# Nanobody variants against a putative pterin-4-alpha-carbinolamine dehydratase

The target is a putative pterin-4-alpha-carbinolamine dehydratase from Alphaproteobacteria.

Target sequence: MPDIAAAMLQGWSAQTGPREALSKTFTFASFADAIQWMVQIAAEADRLDHHPEWFNVYDRVEVCLTTHDAGGVTTLDLALARFMDAAFSK

Starting nanobody, numbered sequentially: QVQLVESGGGLVQAGGSLRLSCGASGTDSTIGDMGWYRQASGKQRELVASISPLLTTNYADSVKGRFTISRDNAKNTVYLQMNSLKPEDTAVYYCKAEIYEDKKGIDYWGQGTQVTVSS

Here is the predicted structure of the unmutated complex.
């Protein structure tokens, strides 16, 4: 609960559709930069055994984080959100 | 040429419903966010609702719970189901689509469709 508020301050939006989720769109300087970031996130997602739903076109990556088994947002989603933000800032 | 073709506007009594449709044609490029904006006489254009390629949505506070945006990615079409309409919803409704051309997202707009809600 408190950590969702922190994610929203970092630009994440709460979604209440059929399942609670967090969403954010990241924009990069180039397609190559977007892919490089996604590869970095993929390694962390495998380490956590928790993976995002995402969409990429050119320099844009839209991300949706949710835990299907829990029917909503869990600490794994928040951990991945924080990692995505940290990796984007570098 | 890219064209956004809107339909479904009209005159309706308060409490009634309308469904707007907007199809994008004239492009094989990837379409990003699609949405609906409205402009009432004498006011600035405002976001009503938007929907992403992953079907994530955003609504203006004034329409939450009454309006539902949806899209069909196979048809490049966005819909706005408007229920429990109020006179305050009277406006020209514009479709917008972000279309990726030449490695850039470019916003395209429809011509607008009038929605009039009588009391």
């Amino acid at each position: 609960m408190p950590d969702i508020a922190a994610a929203m301050l970092q630009g994440w939006s709460a979604q209440t559709g059929p399942r609670e989720a967090l969403s954010k769109t990241f924009t990069f300087a180039s397609f190559a930069d977007a892919i490089q970031w996604m590869v970095q996130i993929a390694a962390e997602a495998d380490r956590l055994d928790h993976h995002p739903e995402w969409f990429n076109v050119y320099d844009r990556v839209e991300v949706c984080l949710t835990t299907h088994d829990a029917g909503g947002v869990t600490t794994l989603d928040l951990a991945l959100a924080r990692f995505m933000d940290a990796a984007f800032s570098k | 040429q890219v064209q956004l073709v809107e339909s479904g506007g009209g005159l309706v009594q308060a409490g009634g419903s309308l469904r707007l449709s907007c199809g994008a044609s004239g492009t094989d490029s990837t379409i990003g966010d699609m949405g609906w904006y409205r402009q009432a006489s004498g006011k600035q254009r405002e976001l009503v609702a938007s929907i992403s390629p992953l079907l994530t949505t955003n609504y203006a506070d004034s329409v939450k719970g009454r309006f539902t945006i949806s899209r069909d990615n196979a048809k490049n079409t966005v819909y706005l189901q408007m229920n429990s309409l109020k006179p305050e919803d009277t406006a020209v409704y514009y479709c917008k689509a972000e279309i990726y051309e030449d490695k850039k997202g470019i916003d395209y707009w429809g011509q607008g469709t009038q929605v009039t809600v009588s009391s």

Nothing here is measured; every structure and binding effect is a computational prediction.

## D33K/P53L/K103N

The predicted verdict on D33K/P53L/K103N is reduced binding, and the variant cannot be placed reliably on the target. In the starting binder, Asp33 in CDR1 forms a salt bridge with target Arg60, Pro53 in CDR2 rests on target Phe55, and Lys103 in CDR3 lies against target Tyr58. A lysine facing Arg60 could turn attraction into repulsion, though either of the other replacements may contribute.

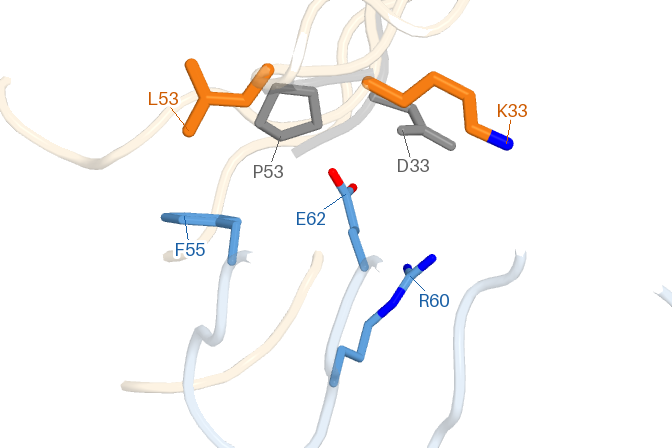
P53L and D33K near target Phe55, Arg60 and Glu62, with old side chains in gray, new ones in orange and target residues in blue. Throughout, dashed lines are the polar contacts of just the one model drawn; only those that persist from model to model count as bonds in the text.

## S52H/L54H/Y100E

The S52H/L54H/Y100E variant is expected to associate less readily than the starting design, and no dependable complex emerges. Binder Ser52 normally hydrogen-bonds to target Glu62, Leu54 nestles against target Trp54, Phe55 and Glu62, and Tyr100 covers target Val57 and Tyr58. Histidine may be too bulky for the serine's place and too polar for the leucine's, while glutamate brings charge to a largely nonpolar contact.

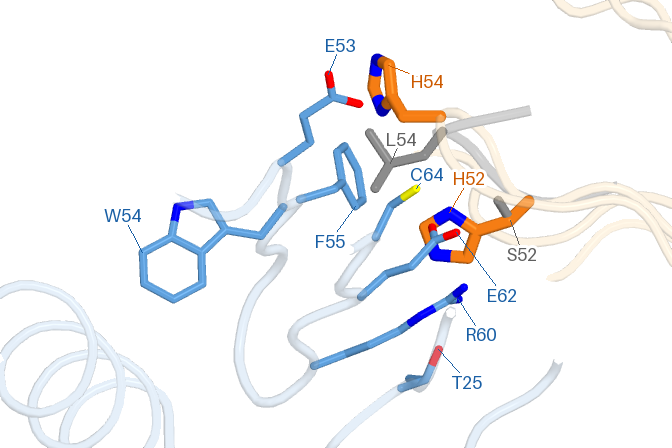
L54H and S52H, laid onto the earlier design's pose, near target Trp54, Phe55 and Glu62.

## S52N/L54E

S52N/L54E gives an impaired binder in the prediction, again without a trustworthy pose. The same two CDR2 positions change, this time with CDR3 intact. Glutamate at 54 would put a negative charge beside target Glu62 and two aromatic rings, a plausible penalty, although the longer asparagine at 52 could also be responsible.

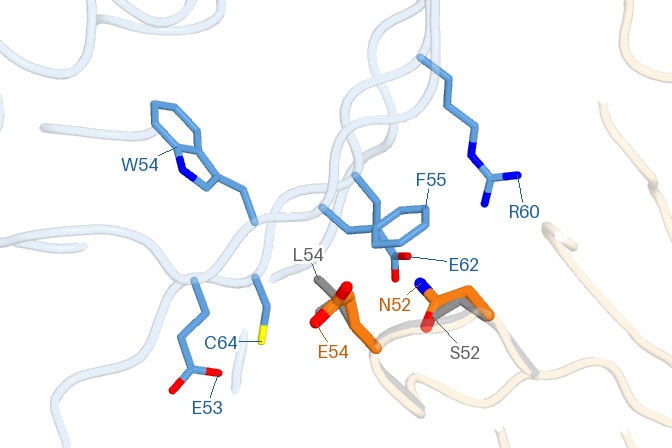
L54E and S52N, superimposed on the earlier design's pose, beside target Trp54, Phe55 and Glu62.

## T30I/G32F/D33P

With T30I/G32F/D33P, the binder is predicted to hold the target less firmly, and its placement is uncertain. All three sit in CDR1, where Thr30 touches target Val57, Gly32 only grazes Arg60, and Asp33 pairs with that arginine. Proline removes the charge and restricts the backbone just as the flexible glycine is lost, so the loop may change shape.

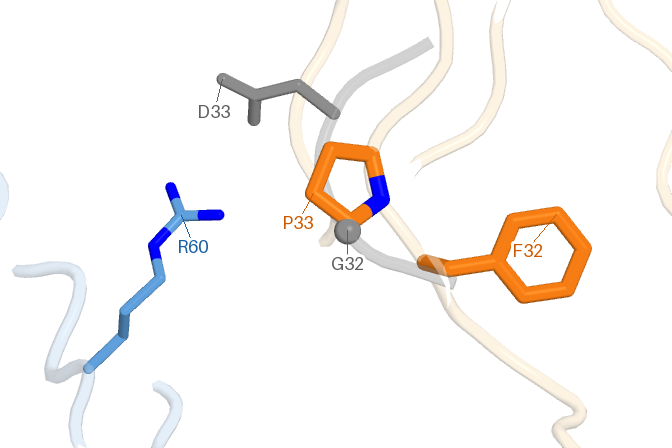
D33P and G32F beside target Arg60.

## G32W/T56M/D102H

For G32W/T56M/D102H, the computed verdict is improved binding. Where glycine offered almost nothing, binder Trp32 spreads across target Phe55, Val57, Arg60 and Glu62. Met56 in CDR2 gives up the threonine's hydrogen bond to Glu62, keeps its contacts with Gln15 and Ser23, and reaches Cys64. CDR3 position 102 makes no lasting contact either way.

Elsewhere, the backbone of binder Leu54 gains a hydrogen bond to Glu62 and Tyr100 gains one to target Asp59, while the Asp33 salt bridge disappears. Burying more of the target's strands under the indole is an attractive explanation, but the replacements are not tested separately. All three are carried forward.

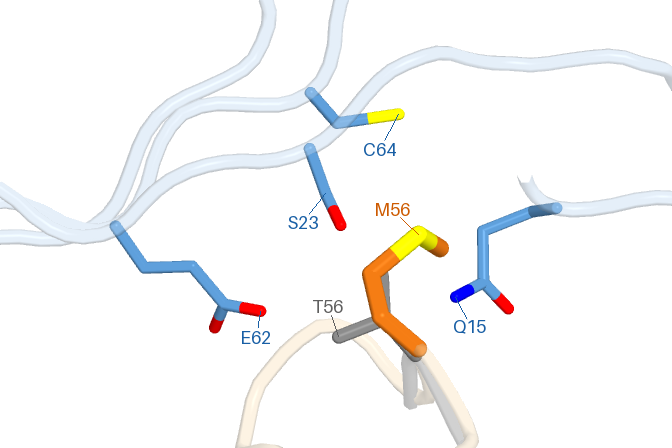
T56M among target Gln15, Ser23, Glu62 and Cys64.

## L55G/Y100F

The L55G/Y100F variant is predicted to associate more readily than the best design so far, and both replacements are kept. Binder Phe100 stays against target Val57 and Arg60, but loses the tyrosine's hydrogen bonds to Asp59 and Arg60 and its contact with Tyr58. Binder position 55 has no persistent contact before or after. These contacts do not explain the gain; glycine might ease the CDR2 turn.

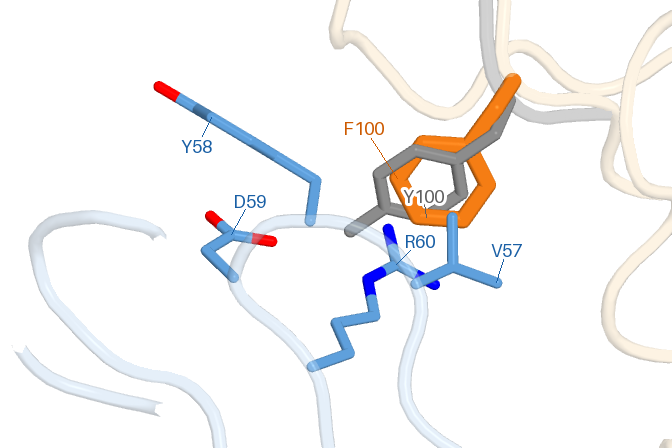
Y100F with target Val57, Tyr58, Asp59 and Arg60.

## T30H/S52T/F100N

T30H/S52T/F100N is modelled as a weaker binder than the best design so far. Binder His30 retains target Val57 but not Phe55, which Thr30 had also come to touch. Asn100 likewise keeps Val57 and lets go of Arg60. Thr52 preserves the hydrogen bond to Glu62 and presses closer against that residue. Thinner coverage of the target or crowding at 52 could account for the decline.

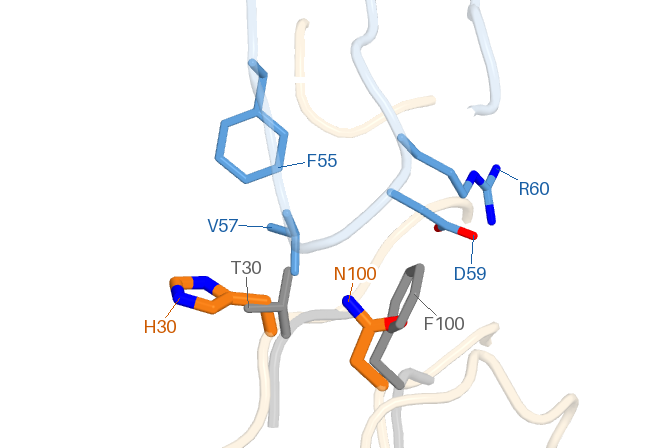
F100N and T30H near target Phe55, Val57 and Arg60.

## T57G/F100Q/K103R

With T57G/F100Q/K103R, the binder is expected to hold the target about as firmly, so the best design so far stands. Binder position 57 bonds to target Gln15 through its backbone, which glycine does too. Gln100 stays on Val57 and hydrogen-bonds to Arg60, and Arg103 lies against Tyr58 as lysine did. Although binder Trp32 slips off Glu62, each new residue seems to fill its predecessor's role.

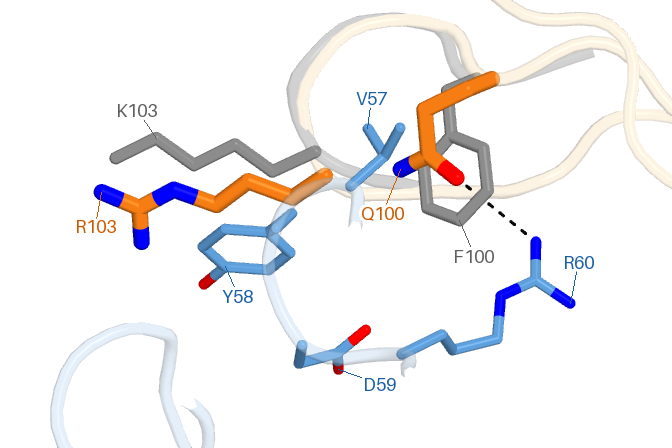
F100Q and K103R beside target Val57, Tyr58 and Arg60.

## T30I/W32F/F100H

The predicted verdict on T30I/W32F/F100H is sharply reduced binding, with no credible pose. The binder's original Thr30, Trp32 and Phe100 all converge on target Val57, so this patch changes from several sides at once. Phenylalanine may be too small to span Phe55 to Arg60 as tryptophan does. However, Ile30 has now appeared twice in variants that cannot be placed, and is also suspect.

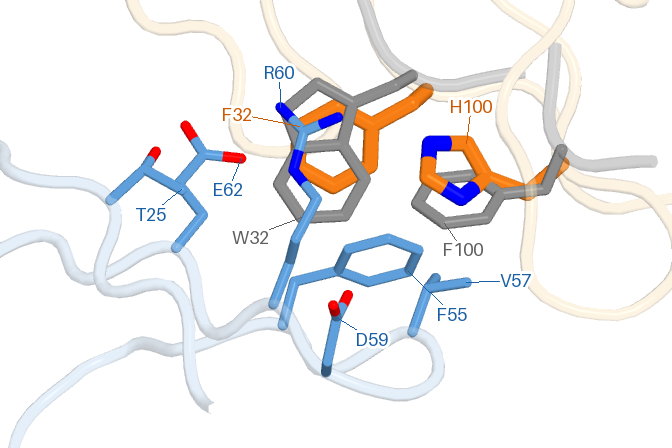
W32F and F100H around target Phe55, Val57, Arg60 and Glu62.

## T30N/F100Q/G105A

The T30N/F100Q/G105A variant is computed to associate more readily and becomes the best design so far. Binder Asn30 keeps target Val57 but leaves Phe55, and Gln100 lies along Val57 and Tyr58 instead of Val57 and Arg60. Ala105 in CDR3 only brushes Arg60, as glycine did, and Trp32 loses touch with Glu62.

The contacts offer no clear reason for the gain. Since F100Q also occurred in a neutral variant, the accompanying replacements probably matter, perhaps through loop shape.

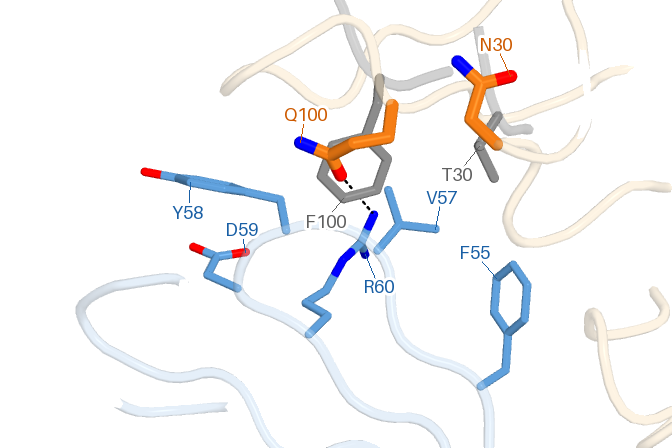
F100Q and T30N near target Phe55, Val57, Tyr58 and Arg60.

## N30P/M56T

N30P/M56T yields a roughly equivalent binder in the prediction and is not adopted. Binder Pro30 meets target Val57 just as asparagine does. Restoring Thr56 sacrifices Cys64 but recovers the hydrogen bond to Glu62, with Gln15 and Ser23 still in contact. This looks like an even trade, and suggests that methionine was not the main source of the earlier gain with G32W/T56M/D102H.

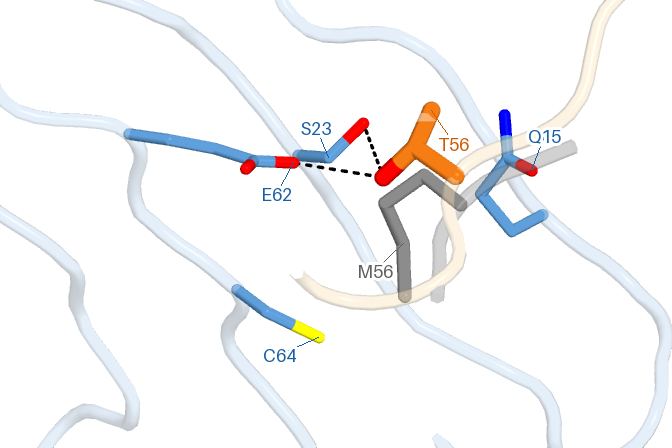
M56T among target Gln15, Ser23, Glu62 and Cys64.

## I31L/L54M/K103V

With I31L/L54M/K103V, the binder is predicted to hold the target far less firmly. Binder Met54 keeps Trp54, Phe55 and the backbone bond to Glu62, but touches target Glu53 instead of Val63, which leucine reaches in the best design so far. Val103 loses Tyr58 and merely skims Asp59, while position 31 in CDR1 has no stable contact.

Binder Trp32 picks up target Thr25 and Glu62, and Gln100 bonds to Asp59, yet these do not compensate. A poorer fit at 54 and an uncovered Tyr58 are both plausible causes.

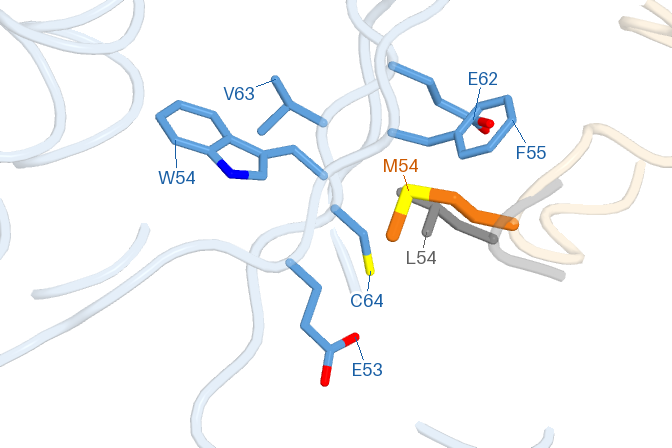
L54M against target Glu53, Trp54, Phe55, Glu62 and Val63.

## P53I/T57H/K103V

For P53I/T57H/K103V, the computed verdict is greatly reduced binding. Binder Ile53 still touches target Phe55, and His57 adds contact with Gln15 while keeping the backbone bond. Trp32 regains Glu62 and Met56 reaches target Ala21. Against that, Leu54 loses its backbone bond to Glu62, binder Asp33 sits close to that like-charged residue, and Val103 again abandons Tyr58. Proline may be needed to hold the CDR2 backbone in position, though the shared K103V could explain both this result and the previous one.

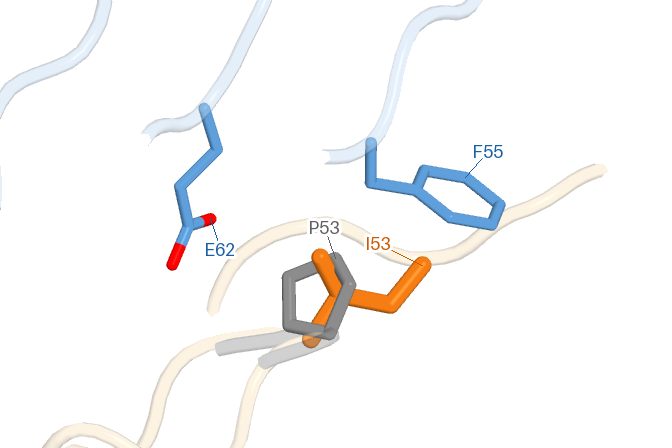
P53I beside target Phe55 and Glu62.

## N30Q/L54I/Q100K

The N30Q/L54I/Q100K variant is expected to associate much less readily, and finds no convincing position on the target. Isoleucine branches closer to the backbone than binder Leu54 and may fit poorly against target Trp54, Phe55 and Val63. Lys100 would bring positive charge near Arg60, and Gln30 lengthens a side chain already touching Val57. Their effects cannot be separated.

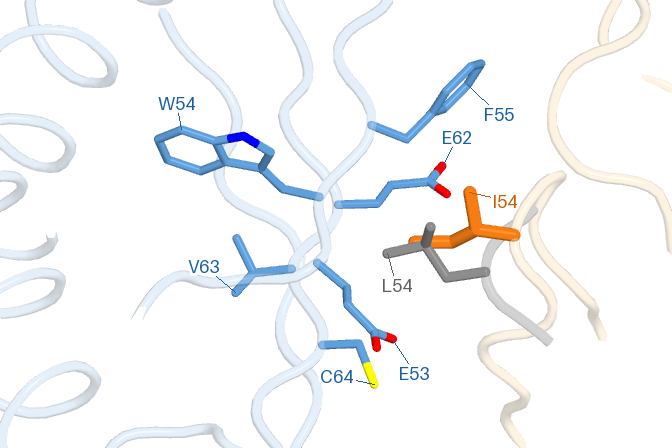
L54I near target Trp54, Phe55, Glu62 and Val63.

## W32Y/S52D/L54F

W32Y/S52D/L54F is modelled as a severely impaired binder, with no reliable binding geometry. Aspartate replaces the binder's Ser52 hydroxyl with a carboxylate facing target Glu62, where repulsion is likely. Phenylalanine may overfill the space Leu54 occupies beside target Trp54 and Phe55, and tyrosine offers less ring surface than Trp32.

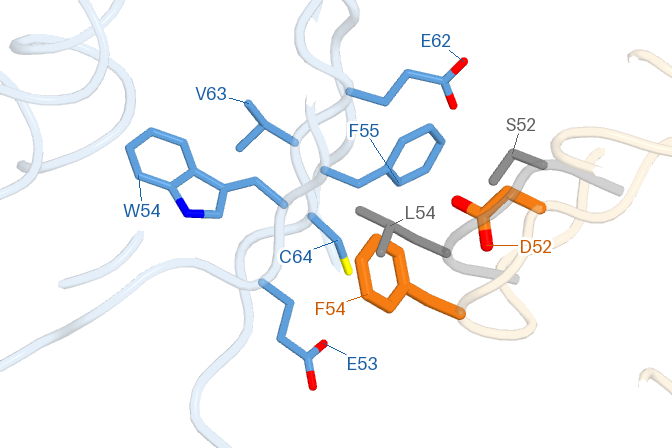
L54F and S52D near target Trp54, Phe55 and Glu62.

## W32K/E98D

With W32K/E98D, the predicted hold on the target is far weaker, and the pose is unresolved. Both binder positions face target Arg60: Trp32 lies against it, and Glu98 in CDR3 forms a salt bridge with it. Lysine swaps a broad ring for a like charge, and the shorter aspartate may no longer reach the arginine.

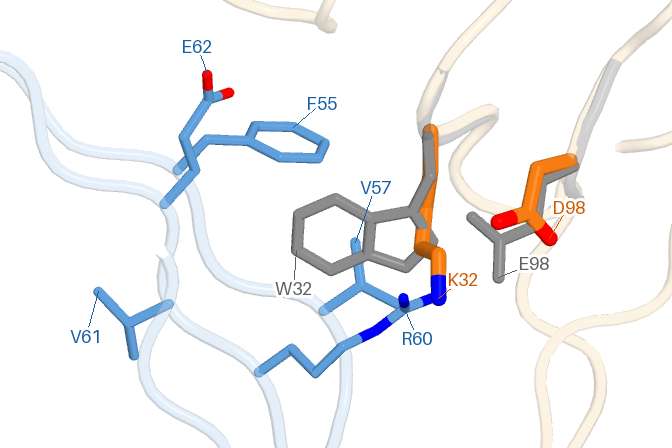
W32K and E98D, overlaid on the earlier design's pose, near target Phe55, Val57 and Arg60.

## I31Y/P53I/Q100V

The predicted verdict on I31Y/P53I/Q100V is much weaker binding. Binder Val100 touches target Arg60 but gives up Val57 and Tyr58. Ile53 remains on Phe55, and Tyr31, like isoleucine, makes no sustained contact. Trp32 additionally meets target Thr25, Val61 and Glu62, so a wider tryptophan footprint again brings no rescue. Losing Val57 and Tyr58 at position 100, or the proline at 53, may be what matters.

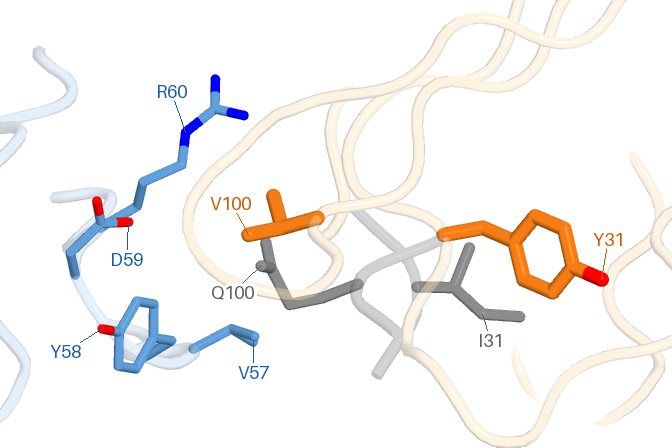
Q100V and I31Y with target Val57, Tyr58 and Arg60.

## The best design and what the predictions favor

The best design overall differs from the start by T30N/G32W/L55G/T56M/Y100Q/D102H/G105A. It is predicted to bind far better, with moderate confidence in the modelled interface.

Final sequence: QVQLVESGGGLVQAGGSLRLSCGASGTDSNIWDMGWYRQASGKQRELVASISPLGMTNYADSVKGRFTISRDNAKNTVYLQMNSLKPEDTAVYYCKAEIQEHKKAIDYWGQGTQVTVSS

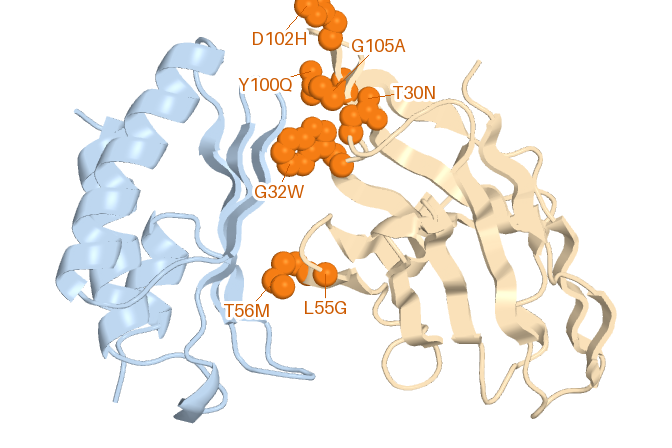
The whole final complex, with the target in pale blue, the binder in pale orange and side chains that differ from the start as orange spheres.

The predictions favor a binder that covers the target's strands around Phe55, Val57, Arg60 and Glu62. They favor tryptophan at binder position 32 and, in CDR2, a small hydroxyl at 52 for Glu62, proline at 53 against Phe55, and leucine at 54 against Trp54, Phe55 and Val63. Every variant that replaces one of these fares worse, though always with other changes present. They also favor keeping Glu98 paired with Arg60, and a long lysine or arginine at 103 along Tyr58.

Other positions appear more tolerant. Asparagine or proline at 30 can meet Val57, methionine or threonine at 56 can cover Gln15 and Ser23, and position 57 works through its backbone. Position 100 accepts glutamine or an aromatic residue such as phenylalanine against Val57.

The predictions argue against acidic side chains facing Glu62, basic ones facing Arg60, smaller residues at 32, larger ones at 52, and short ones at 103 that leave Tyr58 uncovered.